Designing a small helical binder for a DjlA N-terminal domain-containing protein

The site on this Rhodothermales co-chaperone DjlA N-terminal domain-containing protein posed a problem of mixed chemistry. Its helices presented alanines and branched hydrophobic residues beside several carboxylates, and an adjoining loop added a proline, a phenylalanine and an aspartate. A binder had to cover the nonpolar surface while accommodating the charges around it. All structures and binding effects described here were computed, and none was measured.

Target sequence: MIERDFLLRQVHQLAQVLAAVIGRRGEGDHVEAEEALAEGLQSTLGVRLDRLRAMSRPEVTALVSEDGAVSAEKAVALADVLSEDAEAEGRVRARWLYEAALAVGGPVPFDVQARLDALPEG

Starting design, a 92-residue minibinder: GVEELLEGFSEESKALLRRVNAKLMKLVSKPRITARDVNAVFFSIVDEAEGSPLSLDIIGFVKKFLGSGKVTEESFIEAWKEFLRKLRAHLQ

Predicted starting complex, target first:
Amino acid sequence: MIERDFLLRQVHQLAQVLAAVIGRRGEGDHVEAEEALAEGLQSTLGVRLDRLRAMSRPEVTALVSEDGAVSAEKAVALADVLSEDAEAEGRVRARWLYEAALAVGGPVPFDVQARLDALPEG
Amino acid sequence: GVEELLEGFSEESKALLRRVNAKLMKLVSKPRITARDVNAVFFSIVDEAEGSPLSLDIIGFVKKFLGSGKVTEESFIEAWKEFLRKLRAHLQ
Repeated sequence: MIERDFLLRQVHQLAQVLAAVIGRRGEGDHVEAEEALAEGLQSTLGVRLDRLRAMSRPEVTALVSEDGAVSAEKAVALADVLSEDAEAEGRVRARWLYEAALAVGGPVPFDVQARLDALPEG
Repeated sequence: GVEELLEGFSEESKALLRRVNAKLMKLVSKPRITARDVNAVFFSIVDEAEGSPLSLDIIGFVKKFLGSGKVTEESFIEAWKEFLRKLRAHLQ
């Protein structure tokens, strides 16, 4: 199905964004980590980072939904990326996305609850 | 050992897990591990895992292990075995 192919491509692209952000931060390049995050989200989802940080829970949930149903894979992939946002507002959206993935009731990575619990409070 | 913990996975998943194991073992066995080494291995594993039903589990493990500050051969072997036990139990 064409929608499944786009979903899997987006999941893979989000994983590449995650690796880029972590890689830049590990090299001490915090400005470049921010740029990698913003460019990756724009390229993958067509969404500006500053817009994403301001989205409501329903809006961010819609980004990871297909025909009104949350894709657990996409939700976890995006949450993993946003968990690495230096700004608290990005991490708030990561929390909402992990919660959405857990609420689906289908298969998710076994440690999604642990990933959610590990998010900084601030 | 590790090979016993692969019992129960599909042949495609076993092959992927073996390749990830080998890449991480090669990394942790280096006398000096740089941030560039870590990044290169992480990207390689992301690419390798594309399309696998285990991809997000593997990526989660790699992110957690490489961020732990204990990137040694001994810590990897123990963490990898525990990951496989949990992953196998989760899929059953």

In the starting model, the binder's helix 3 lay along the target from H12 to E27. Helix 4 reached target residues including V76, A77, E84 and P109, and helix 5 met the target loop at F110. Each mutant was made from the best design so far and compared with it.

1. F42Y decreased predicted affinity. In binder helix 3, the tyrosine rested against target A19 and I22, just as the phenylalanine had. The added hydroxyl may have been poorly suited to these nonpolar neighbours, although the unchanged contacts did not establish a cause.

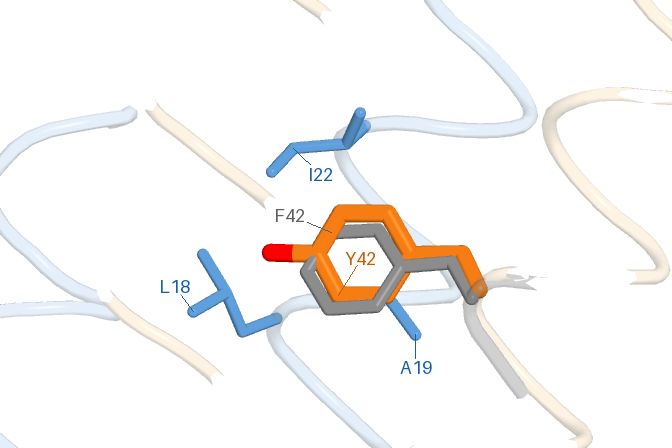
F42Y beside target L18, A19 and I22, with the old side chain in gray, the new one in orange and target residues in blue. Only one of the repeated predictions is pictured each time, with dashes for its possible hydrogen bonds; some don't hold up in repeat predictions, and the text doesn't count them.

2. With K63Y, predicted affinity fell sharply, and the mutant could not be placed reliably on the target. The lysine, in helix 4, had touched target L18 and I22 and formed a salt bridge with E84. Lysine offers a flexible hydrocarbon stem and a charged tip, a combination that probably suited this boundary between nonpolar and acidic surface better than a neutral ring.

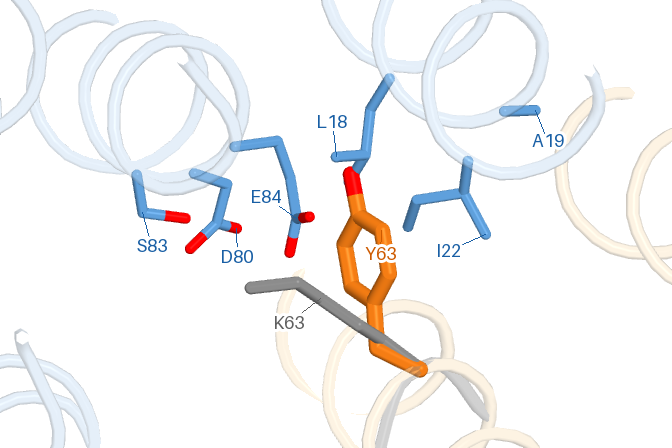
K63Y, laid onto the earlier design's pose, near target L18, I22, D80 and E84.

3. D57I caused a large decrease in predicted affinity and left the binding arrangement uncertain. This helix 4 aspartate had lain against target P109 and hydrogen-bonded to the backbone of F110. Isoleucine removed a possible repulsion with nearby target D111, but its side chain could not make that hydrogen bond, which was plausibly the greater cost.

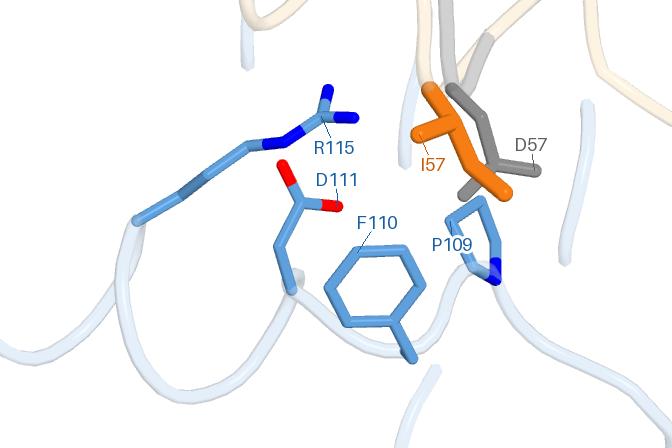
D57I near target P109, F110, D111 and R115.

4. Predicted affinity decreased with F83L. The leucine in helix 5 still touched target F110, but binder H90 lost its hydrogen bond to the backbone of target V108. The larger aromatic side chain may have helped seat this helix against the target loop.

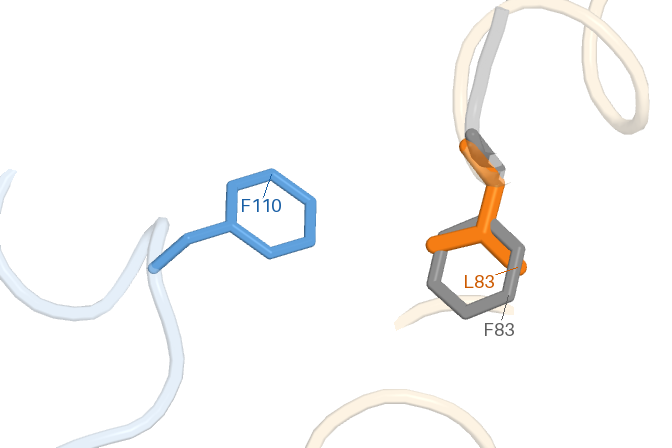
F83L beside target F110.

5. D57A lowered predicted affinity greatly. The alanine touched target F110, but the P109 contact and the hydrogen bond to the F110 backbone were gone, along with the like-charge approach to D111. Both a small and a bulky nonpolar replacement had now fared badly, suggesting that the aspartate's polar interaction mattered more than its unfavorable neighbour.

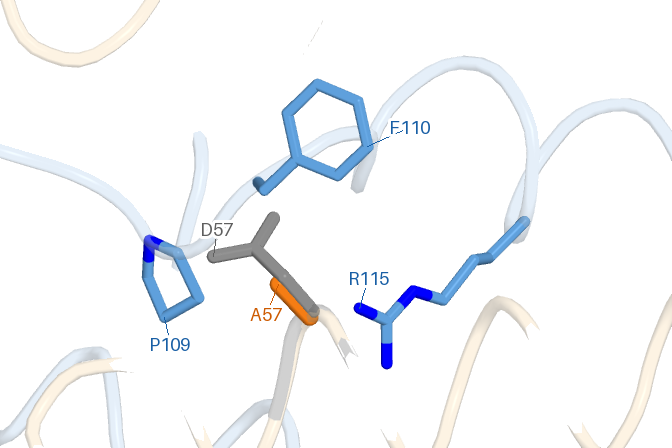
D57A near target P109, F110 and R115.

6. F42A increased predicted affinity and became the best design so far. The alanine kept contact with target A19 and gave up I22, while binder K63 gained a contact with target D80. Removing a rigid ring may have let the binder settle more comfortably against the target helices, even though position 42 itself covered less surface.

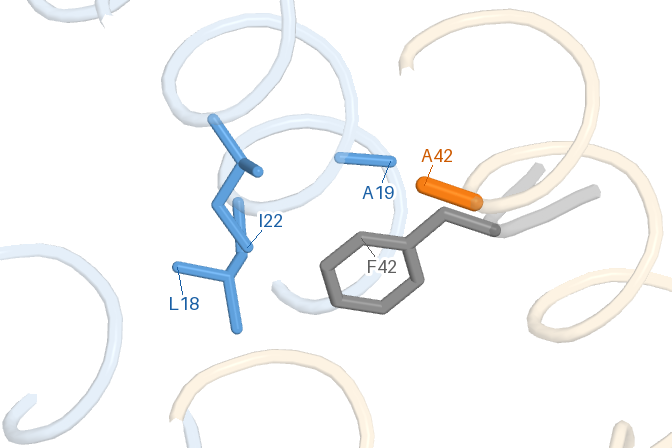
F42A beside target L18, A19 and I22.

7. A steep decrease in predicted affinity followed G60Y. The helix 4 glycine had only grazed target R115, whereas the tyrosine pressed against it. Binder D57 gained a salt bridge with R115 and a contact with F110, but left P109. Binder L56 lost both its contact with target V76 and its backbone hydrogen bond to R115. In this background, the ring apparently came at the expense of its neighbours' fit.

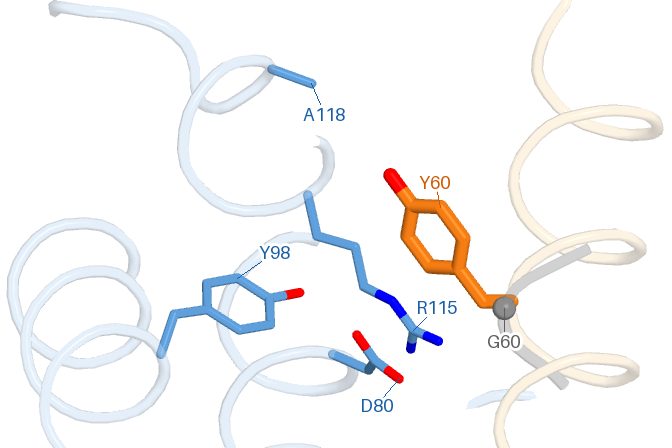
G60Y among target D80, Y98, R115 and A118.

8. F43Y/E50Q/K63E decreased predicted affinity severely, with no dependable model of the complex. Binder F43 had covered target Q16, A19 and A20, and E50 had rested against H12. K63 had by then been hydrogen-bonding to target S83 as well as pairing with E84. Placing a negative charge beside target D80 and E84 was a likely liability, but the three changes could not be separated.

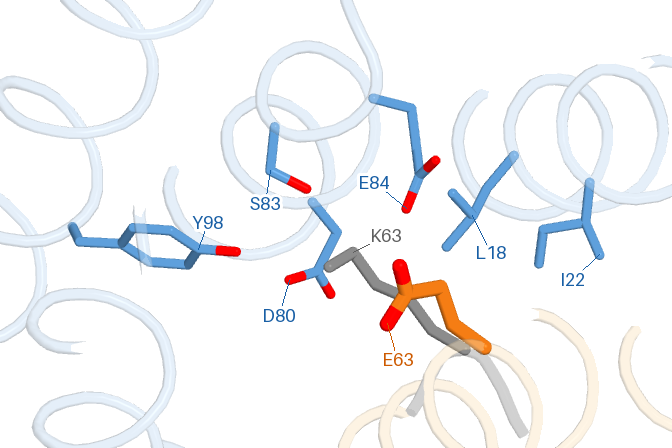
K63E near target L18, I22, D80, S83 and E84.

9. For V46E/L56I/L87T, predicted affinity dropped heavily and the pose was unresolved. Binder V46 had touched target A15 and Q16, L56 had nestled among E73, V76, A77 and P109, and L87 had met F110. The mutant introduced a charge, shifted a branch point and shortened a hydrophobic side chain at these respective sites. Any of these could have disturbed the fit.

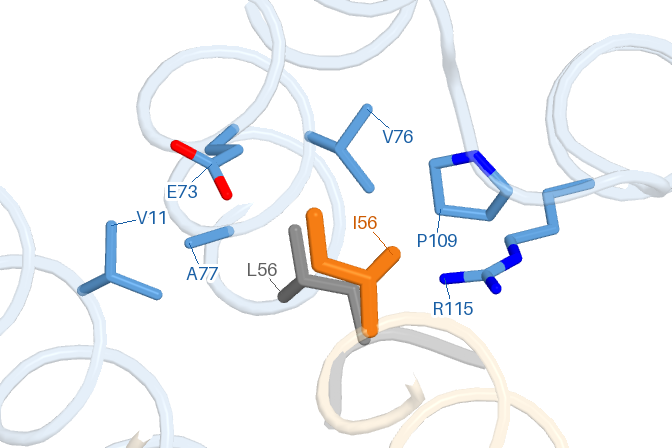
L56I, laid onto the earlier design's pose, among target V11, E73, V76, A77, P109 and R115.

10. K63N produced a large decrease in predicted affinity, again without a trustworthy pose. Asparagine can form hydrogen bonds, but it lacks the charge to pair with target E84 and the long stem that had touched L18 and I22. Together with the tyrosine and glutamate mutants, this suggested a need for both reach and positive charge.

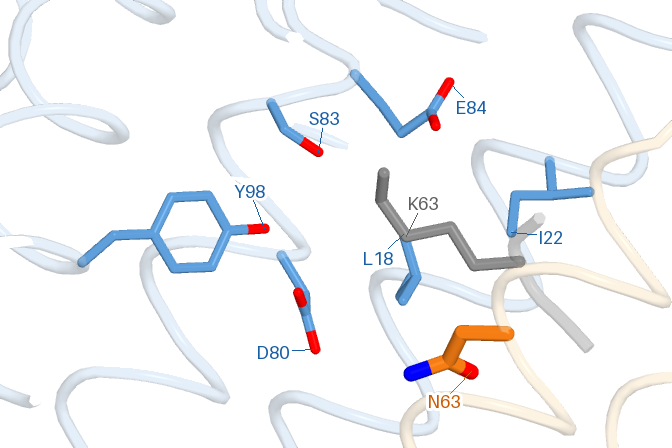
K63N near target L18, I22, D80, S83 and E84.

11. D47N/E50D/G60P reduced predicted affinity drastically and gave no reliable placement. Binder D47 had only brushed target H12 and Q16, E50 had contacted H12, and G60 had been at the edge of R115. Proline lacks a backbone amide hydrogen and could have distorted helix 4, though this mutant did not isolate its effect.

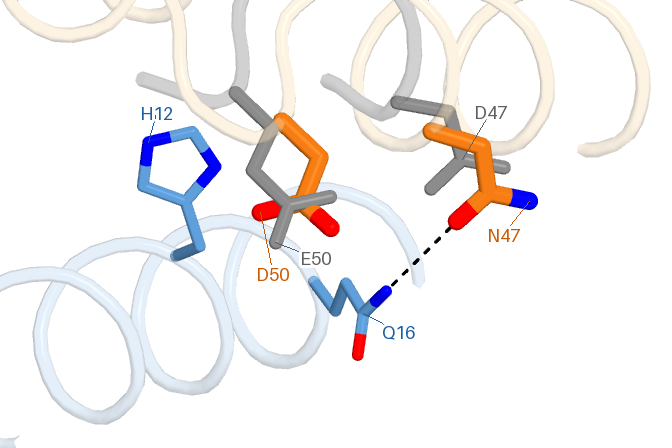
E50D and D47N near target H12 and Q16.

12. E50D alone left predicted affinity essentially unchanged and was not carried forward. The shorter acid in this binder loop still contacted target H12. That tolerance pointed to D47N, G60P or the combination as the source of the preceding loss.

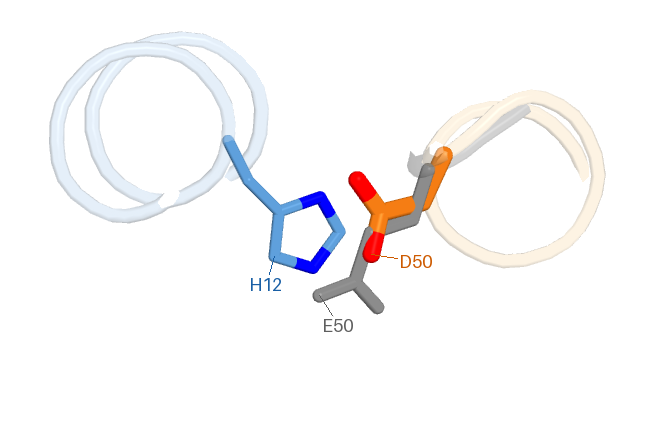
E50D beside target H12.

13. Predicted affinity increased with S55L, which became the best design so far. The serine in helix 4 had made no consistent target contact, while leucine reached target H12 and A15. Binder V46 also gained a backbone hydrogen bond to H12, and I59 met target L18. The longer hydrophobic side chain probably filled unused space and helped helices 3 and 4 sit against the same target helix.

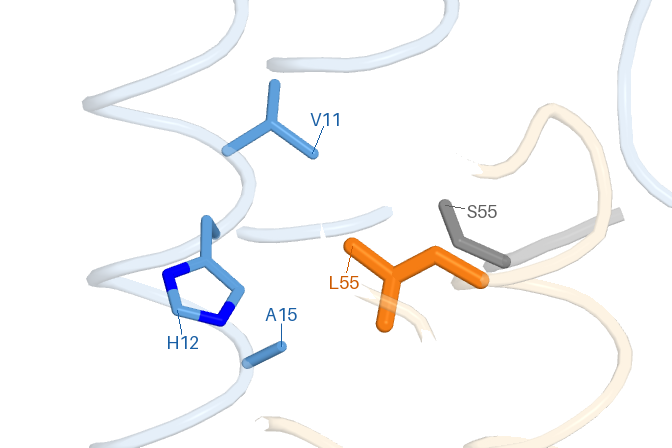
S55L beside target V11, H12 and A15.

14. T34S made no appreciable difference to predicted affinity and was not kept. Neither side chain at this binder loop position engaged the target steadily, consistent with the negligible effect of losing a methyl group.

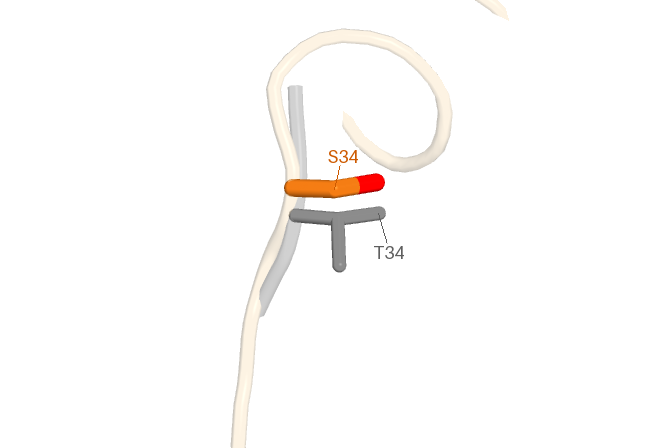
T34S, with no target residue close enough to be drawn.

15. N39S/A42R/G60Y increased predicted affinity, and all three changes were carried forward. Binder N39 had hydrogen-bonded to the backbone of target A19 and touched G23, whereas serine merely skimmed G23 and E27. R42 contacted target A19 and regained I22, perhaps because its flexible stem fitted where rigid rings had done less well. Y60 lay against target F110, D111 and R115. Elsewhere, binder L55, D57 and I59 gained contacts with target V11, F110 and A15, respectively, while binder V38 left I22 and G23 and F43 left Q16. Unlike in mutant 7, binder L56 kept its V76 contact and R115 hydrogen bond. The other two changes, or the earlier S55L, may have allowed the tyrosine to fit, but no single change could be credited.

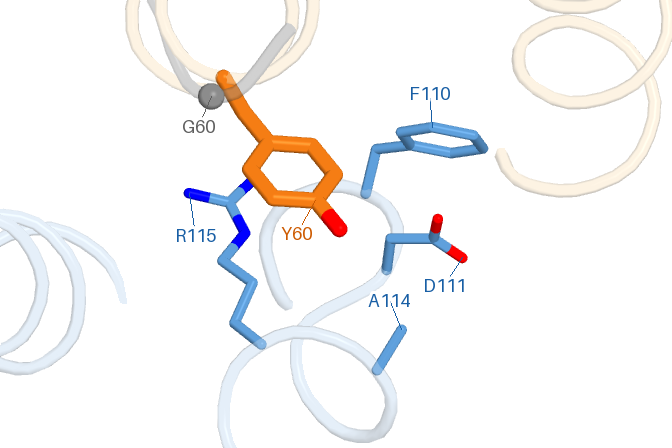
G60Y among target F110, D111, A114 and R115.

16. L87Q decreased predicted affinity. The leucine in helix 5 had rested on target F110, which glutamine scarcely reached. Binder Y60 and F83 also lost contact with F110, and H90 lost its hydrogen bond to the target V108 backbone, although D57 regained P109. A polar amide probably loosened the whole cluster around the target's ring.

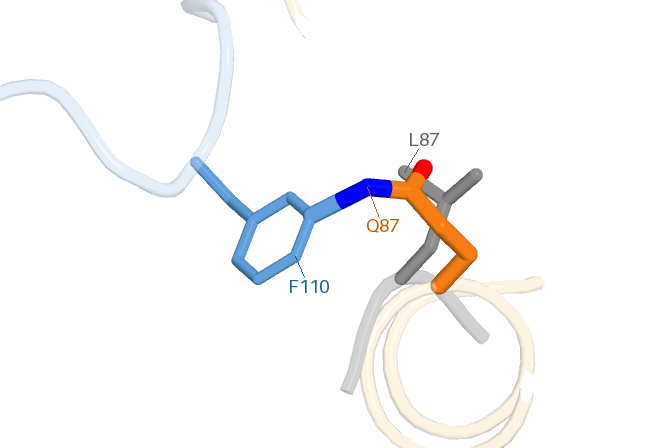
L87Q beside target F110.

The best design overall was mutant 15, which differed from the start by N39S/F42R/S55L/G60Y. Its predicted affinity was far higher than the starting design's, and its interface was modelled with confidence.

Final sequence: GVEELLEGFSEESKALLRRVNAKLMKLVSKPRITARDVSAVRFSIVDEAEGSPLLLDIIYFVKKFLGSGKVTEESFIEAWKEFLRKLRAHLQ

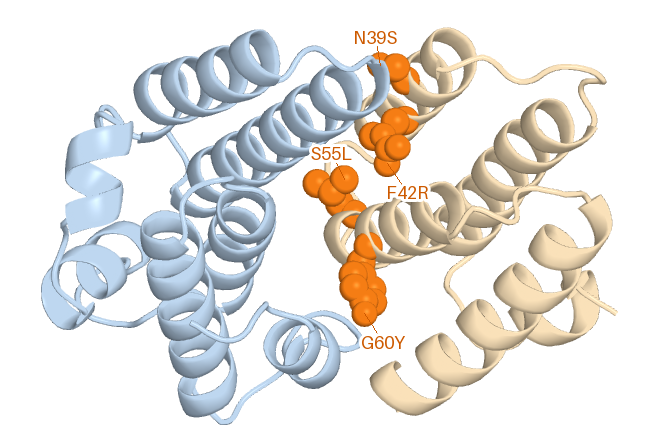
The whole final complex, with the target in pale blue, the binder in pale orange and side chains that differ from the start as orange spheres.

The predictions favored a binder that combined hydrophobic coverage with well-placed polar groups. At binder position 63, they favored lysine, spanning target I22 and the acidic E84. At 57, they favored aspartate, hydrogen-bonded to the target F110 backbone. Around the F110 ring, phenylalanine at 83 and leucine at 87 were preferred, with K86 and H90 completing the cluster. Leucine at 55 was favored over serine against target V11, H12 and A15. Binder F43, V46 and L56 supplied further nonpolar contacts, though none was changed on its own.

Position 42 did better with alanine than with an aromatic ring, and accepted arginine within a combined change. Tyrosine at 60 suited only the design that also carried S39, R42 and L55. Conservative changes at 34 and 50 mattered little. The predictions argued against removing the positive charge at 63, making 57 nonpolar, shrinking 83, making 87 polar, or adding bulk at 60 without regard to its neighbours.